# Side-chain substitutions in a minibinder for chitooligosaccharide deacetylase

The target is a bacterial chitooligosaccharide deacetylase.

Target sequence: MAALAVPGAWPWALGAVALNHAMLTTAGMMPRSPWLGPNLSCLPETSAQCRQVALTFDDGPDPTLTPQVLALLERHGARASFFLIGERARRHPDLVRALLAAGHTAENHTDTHPLHFAALGMAAQRRQIERAQAAIEAVGGQPRYFRPPAGLRSPLLYPVLARLGLRHASWSRRGADGLLSDPARILRRLQGTQAGDVLLLHDGTWRPRGGRPPLLTVLPRLLAQLREQALEAVPLPDPEV

Starting binder sequence: MSPIAEEFSESLDSFLEEIAGYANESDPNDPDDRETVRSLVGIFRYYAPFYAVFDPGGLADLYDILREFLADWYRRAR

This is the structural model for those sequences.
Amino acid sequence: MAALAVPGAWPWALGAVALNHAMLTTAGMMPRSPWLGPNLSCLPETSAQCRQVALTFDDGPDPTLTPQVLALLERHGARASFFLIGERARRHPDLVRALLAAGHTAENHTDTHPLHFAALGMAAQRRQIERAQAAIEAVGGQPRYFRPPAGLRSPLLYPVLARLGLRHASWSRRGADGLLSDPARILRRLQGTQAGDVLLLHDGTWRPRGGRPPLLTVLPRLLAQLREQALEAVPLPDPEV
Amino acid sequence: MSPIAEEFSESLDSFLEEIAGYANESDPNDPDDRETVRSLVGIFRYYAPFYAVFDPGGLADLYDILREFLADWYRRAR
């Protein structure tokens, strides 16, 4: 089909393809951008006016860390949203039931957490999302949001989410609690938290190196900071509210 | 007031955090897990030029953090 192209046009056609690829890759690397479909990165204005923030936790449930996170949230009267990995939800349905009973929400974080999720075709992305959805629904959850591994996405994601009735969610602040071990550094990244923020943290299968997971030190201090600012920690709102 | 550089800094942090999270859940003595970690670093190298354009200072800092983290991971191998 390309054999009849003008001889000088072939390098320009290749350059256009490369530029288009780079532009789409760039857009998929911007987690808070709306350029690849509707995206919740901050709470709606009504939630911000009520001085609300959303705490969100990725990669759970984890039998060691998640129960301790739930206890801390209960102690401080806070509620949150948990982006669960489907296969982990199937392994620990009691933990998912516990977080739902405590007033938290369970949201979709793929079935197996593939780091190359953004490179998958539509059918493979759909299978990942559908399997996680089914796992969470089997224990009474109703996920309304999806967050991809590493915050990376392609243009193929929005059509899949739209057909499944899900909304993409990113964040407005993150602690980097999965990479940083020093609680003080994590807390500094979160100290500018304000009404309407969606905070990203992780309750996944973290194995501490020579000690306690930093989240367990960070979270009670973060919750105390939110109280001092008169900010209420709530789950992500319904997408249509 | 979030510049494009801040978006790429957030993306870079998230990606490095995911690589580190996988490494923390894996066995450094398992050759298949070691190969998987190597492959994930290769995927990071694919994205690195995009980070270099939009947040080069952040890339350098986070590369150093990841390098030290992976060195510790391999030290746990016997």

All structures and outcomes here are computed predictions, and none has been measured in an experiment.

1. In silico, E7Y with E18R should lower affinity for the target. In the binder's first helix, Glu7 forms a salt bridge and a backbone hydrogen bond with target Arg32, while Glu18 hydrogen-bonds to target His113 and the Ala150 backbone. The candidate cannot be placed reliably, so the loss of these interactions is only a plausible explanation. The starting design remains the parent sequence.

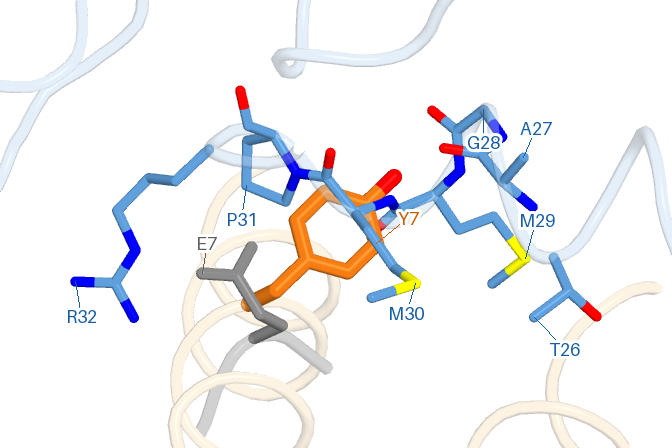
E7Y overlaid on the earlier pose near target Met30, Pro31 and Arg32, with the old side chain gray, the new one orange and target residues blue. Here and below, any dashes link polar atoms that lie close in one sampled model; the text follows the consensus of the predictions, so the two can differ.

2. If N24D and W73D are engineered into this binder, it is expected to become a looser partner. Binder Asn24 only grazes target Trp206, Arg207 and Arg209, and Trp73, in the third helix, has no lasting target contact. The candidate's pose is uncertain, and the old contacts do not explain the decline. Neither substitution is kept.

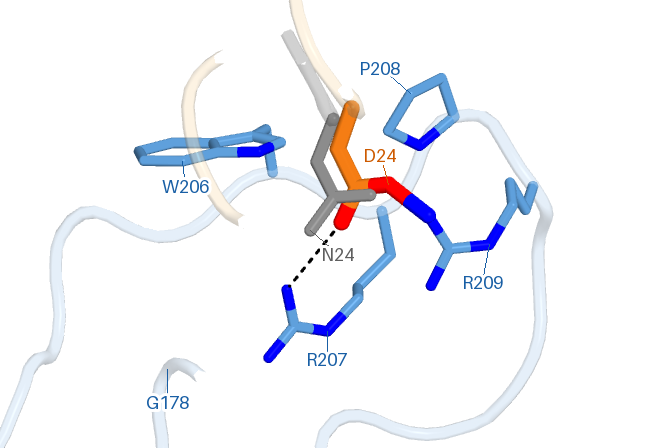
N24D beside target Trp206, Arg207 and Arg209.

3. Our model estimates that F8M with D13E greatly boosts binding. In the first helix, Met8 keeps the phenylalanine's packing against target Thr26 and Met29 but leaves Met30, which binder Ile4 now touches. Glu13 preserves the aspartate's salt bridges to target Arg174 and Arg189. Nearby, binder Glu10 gains a salt bridge to target Arg32, although binder Ser14 and Glu18 lose some contacts. A flexible methionine and a longer acid may let the helix settle better, but their effects cannot be separated. This candidate becomes the parent sequence.

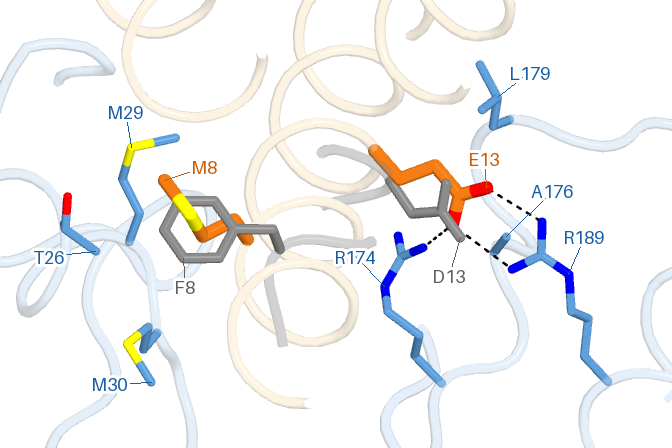
F8M and D13E with target Thr26, Met29, Met30, Arg174 and Arg189.

4. Next comes E18P with F54L, predicted to bind far more loosely than the parent sequence. Pro18 touches target Leu115 and Trp206 and removes a negative charge near Asp59, but gives up the hydrogen bond to His113. Proline also tends to disrupt helices. In the binder's second helix, Leu54 loses the phenylalanine's contact with target Thr26. Either change could be costly, and both are dropped.

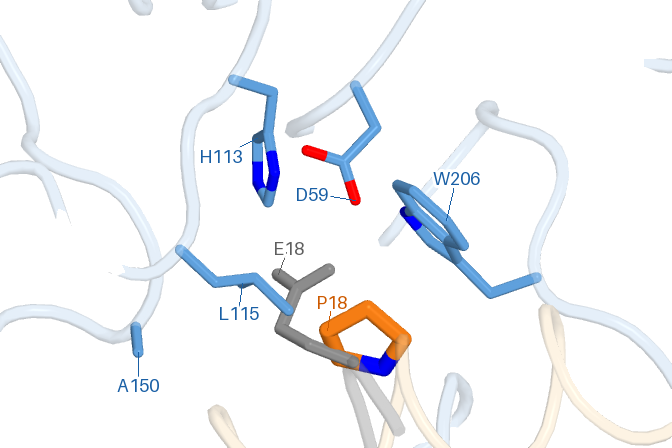
E18P among target Asp59, His113, Leu115 and Trp206.

5. Y47M and F50Q, applied to this binder, yield much weaker predicted binding. Both remove aromatic rings from the second helix. Met47 still meets target Met29 and Leu152 but no longer Thr25. Gln50 trades packing against target His21, Ala22 and Thr25 for a hydrogen bond to Thr25 and contact with Met29. Binder Tyr46 also loses its hydrogen bond to target His21. Broad rings seem to cover this target helix better, and the parent sequence stays.

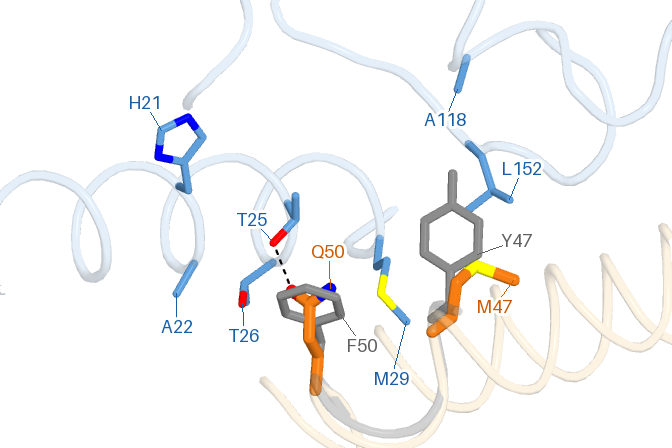
Y47M and F50Q facing target His21, Ala22, Thr25, Met29 and Leu152.

6. Per the model, E25A with I43L probably does not alter affinity. In the parent sequence, Glu25 only brushes target Arg207, so alanine has little to lose. In the second helix, Leu43 rests against target His116 just as isoleucine does, as suits a swap between similar nonpolar side chains. The pair is not carried forward.

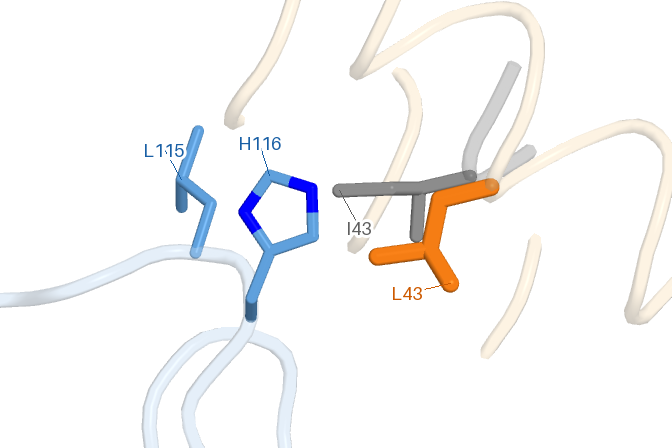
I43L next to target Leu115 and His116.

7. In silico, E17N with I65M should weaken binding. Binder Glu17 forms a salt bridge with target Arg174 and hydrogen-bonds to the loop backbone at Asp177 and Gly178. The shorter, neutral Asn17 loses these and bonds to the backbone of target Leu179 instead. Met65, in the third helix, packs more fully against that leucine, but apparently cannot make up for the missing carboxylate. The parent sequence is retained.

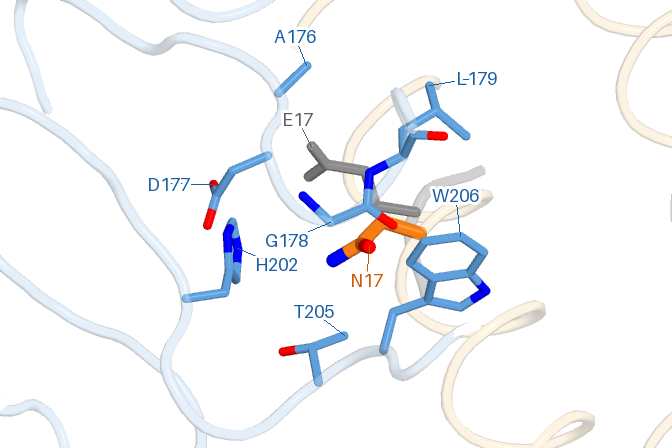
E17N at the target loop containing Ala176, Asp177, Gly178 and Leu179.

8. If E25G and F50H are built in, the binder's predicted affinity stays about the same. Gly25 gives up only a marginal contact with target Arg207. His50 still lies against target Ala22 and Thr25, though no longer His21, suggesting that a smaller ring can do much of the phenylalanine's job. Neither substitution is adopted.

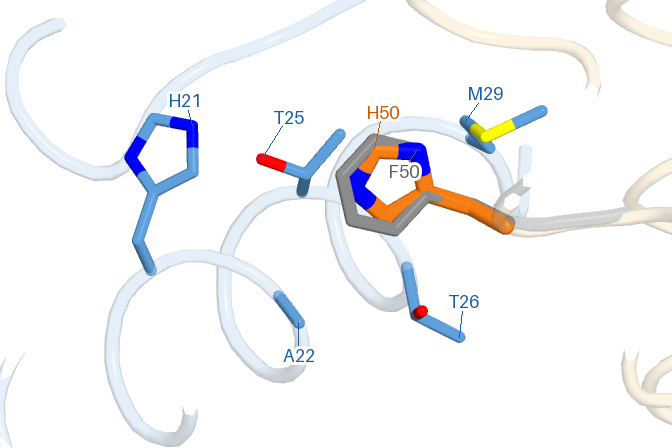
F50H alongside target His21, Ala22 and Thr25.

9. Our model estimates that I4M with S11Q diminishes binding. In the first helix, Met4 keeps the contact with target Met30. Gln11 exchanges serine's hydrogen bond to the target Met29 backbone for one to the Ala150 backbone, and reaches Gly151 and Leu152. Neighboring contacts shift both ways, leaving no clear cause, though the larger side chain may fit less comfortably. The parent sequence stands.

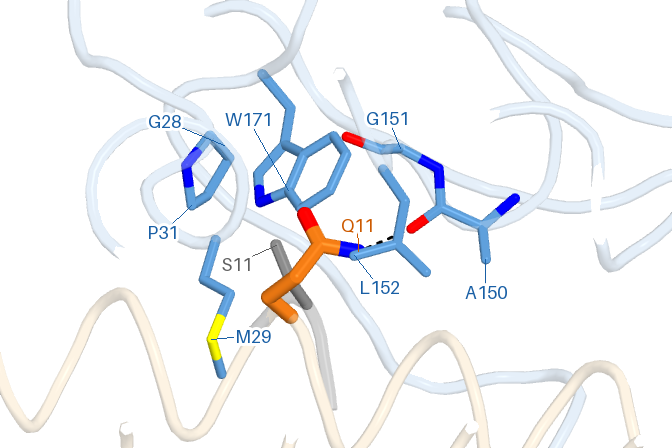
S11Q near target Met29, Ala150, Gly151 and Leu152.

10. The candidate carrying E7F and Y47M is computed to be far looser than the parent sequence. No dependable pose emerges, so its contacts are unknown. Phenylalanine cannot reproduce binder Glu7's salt bridge to target Arg32, and methionine lacks the ring that binder Tyr47 lays against target Thr25, Met29 and Leu152. The result echoes candidates 1 and 5, and the pair is discarded.

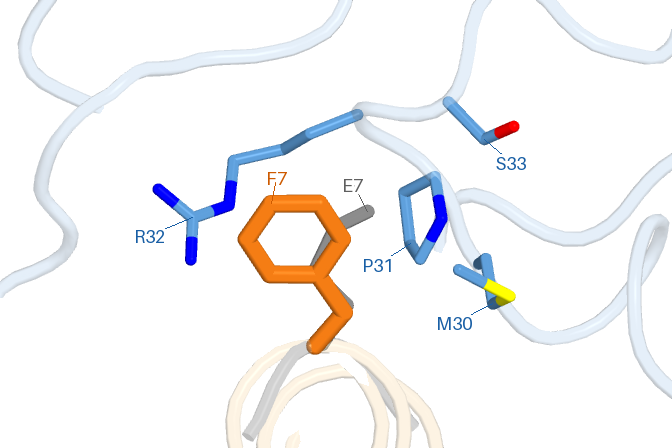
E7F beside target Met30, Pro31, Arg32 and Ser33.

11. F15W and R76Y, applied together, yield a looser binder in the model. In the first helix, Trp15 keeps the phenylalanine's contacts with target Leu115 and Ala150 and adds Leu152. In the third, Tyr76 replaces a like-charge approach to target Arg209 with packing. Both look helpful, so the contacts do not account for the outcome. The parent sequence is unchanged.

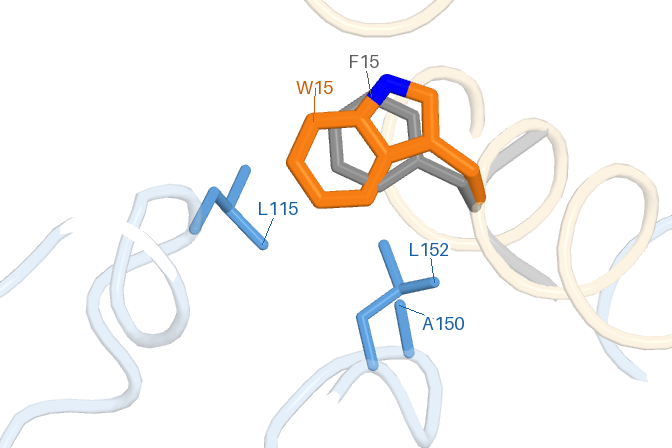
F15W with target Leu115, Ala150 and Leu152.

12. Per the model, L12Y with F50Y probably lowers affinity. Binder Tyr12 touches target Met29 as leucine does, while Tyr50 keeps the phenylalanine's packing and adds a hydrogen bond to target His21. No lost contact explains this result, although extra bulk or partly buried hydroxyl groups could carry a cost. Both substitutions are set aside.

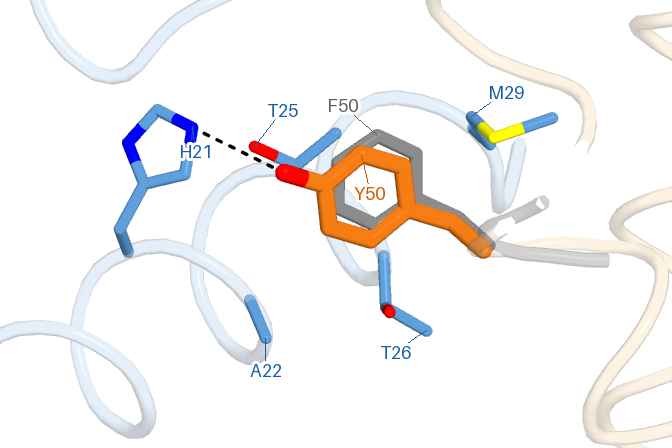
F50Y facing target His21, Ala22 and Thr25.

13. In silico, D61E with I65V should leave affinity essentially unchanged. These conservative substitutions lie in the third helix. Neither acid at position 61 holds a target contact, and Val65 skims target Leu179 as lightly as isoleucine does. The parent sequence continues without them.

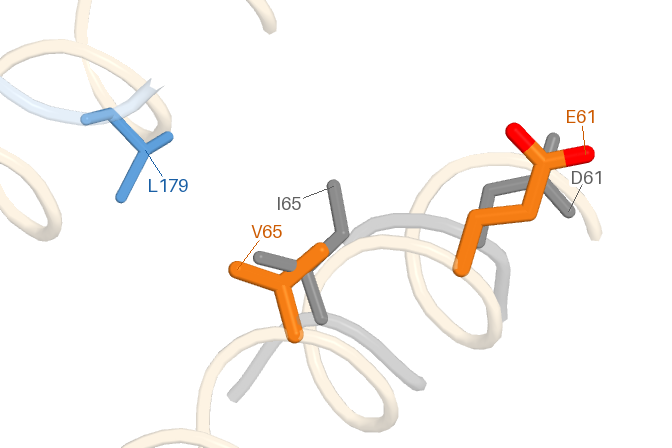
I65V and D61E shown with target Leu179.

14. If Y47V and R76D are engineered in, the binder is predicted to be a much looser partner. Val47 retains target Met29 but loses Thr25 and Leu152. Asp76 removes the positive charge near target Arg209 without forming a steady contact of its own. The missing ring is the likelier cause, since every candidate lacking Tyr47 fares much worse, though none changes it alone. The parent sequence holds.

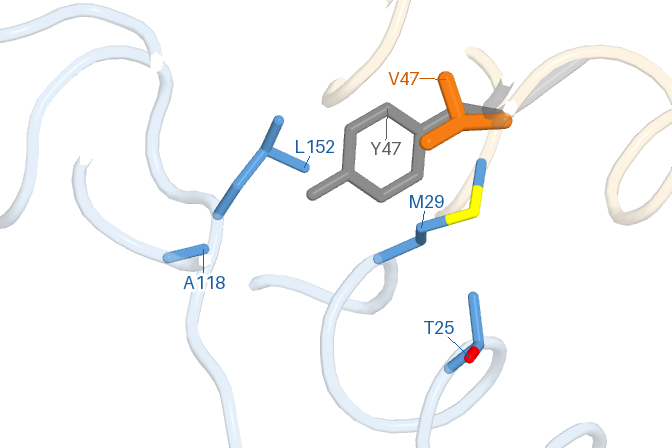
Y47V near target Thr25, Met29 and Leu152.

15. Our model estimates that L40Q with F69L strengthens binding. In the second helix, Gln40 maintains the leucine's packing against target Leu115. In the third, Leu69 meets target Leu179 and Arg207, whereas phenylalanine has no stable contact. Binder Phe15 also reaches target Leu152, and binder Glu25 forms a salt bridge with target Arg88. Closer engagement of the third helix may help, but neither substitution is tested alone. Both enter the parent sequence.

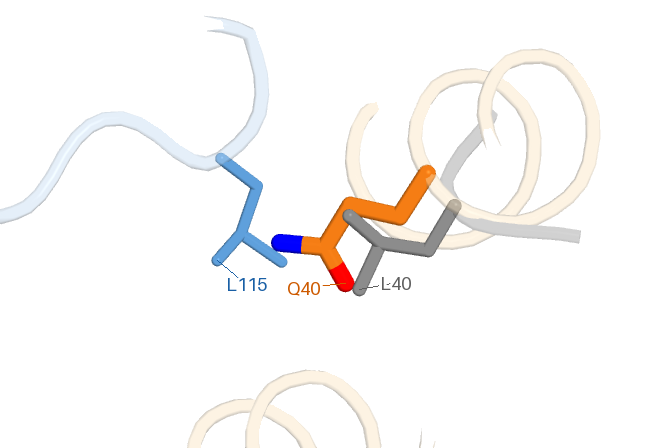
L40Q beside target Leu115.

The best design overall is candidate 15, which carries F8M, D13E, L40Q and F69L. Its interface is modelled with confidence, and it is predicted to bind far better than the starting design.

Final binder sequence: MSPIAEEMSESLESFLEEIAGYANESDPNDPDDRETVRSQVGIFRYYAPFYAVFDPGGLADLYDILRELLADWYRRAR

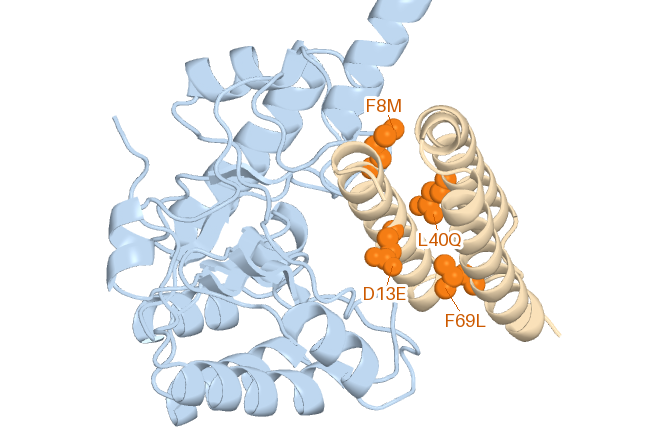
The final complex, with the target pale blue, the binder pale orange and side chains that differ from the start as orange spheres.

The predictions favor a binder whose first helix presents glutamates to the target's loops and arginines: Glu7 and Glu10 to target Arg32, Glu13 to Arg174 and Arg189, Glu17 to Arg174 and the backbone from Asp177 to Leu179, and Glu18 to His113. Between these acids, they favor Met8 and a small Ser11 against target Met29, and Phe15 against target Leu115, Ala150 and Leu152.

On the second helix, the preference is for rings at positions 47 and 50 covering the target around Thr25, with tyrosine at 47 and phenylalanine, or perhaps histidine, at 50. Gln40 and the third helix's Leu69 are favored as a pair, while binder positions 25, 43, 61 and 65 appear to allow some variation.

Because the substitutions come in pairs, the cautions are inferences. The predictions argue against aromatics at binder position 7, removing the acids at 17 and 18, putting proline in the first helix and losing the ring at 47. They also discourage enlarging a side chain merely to add contacts.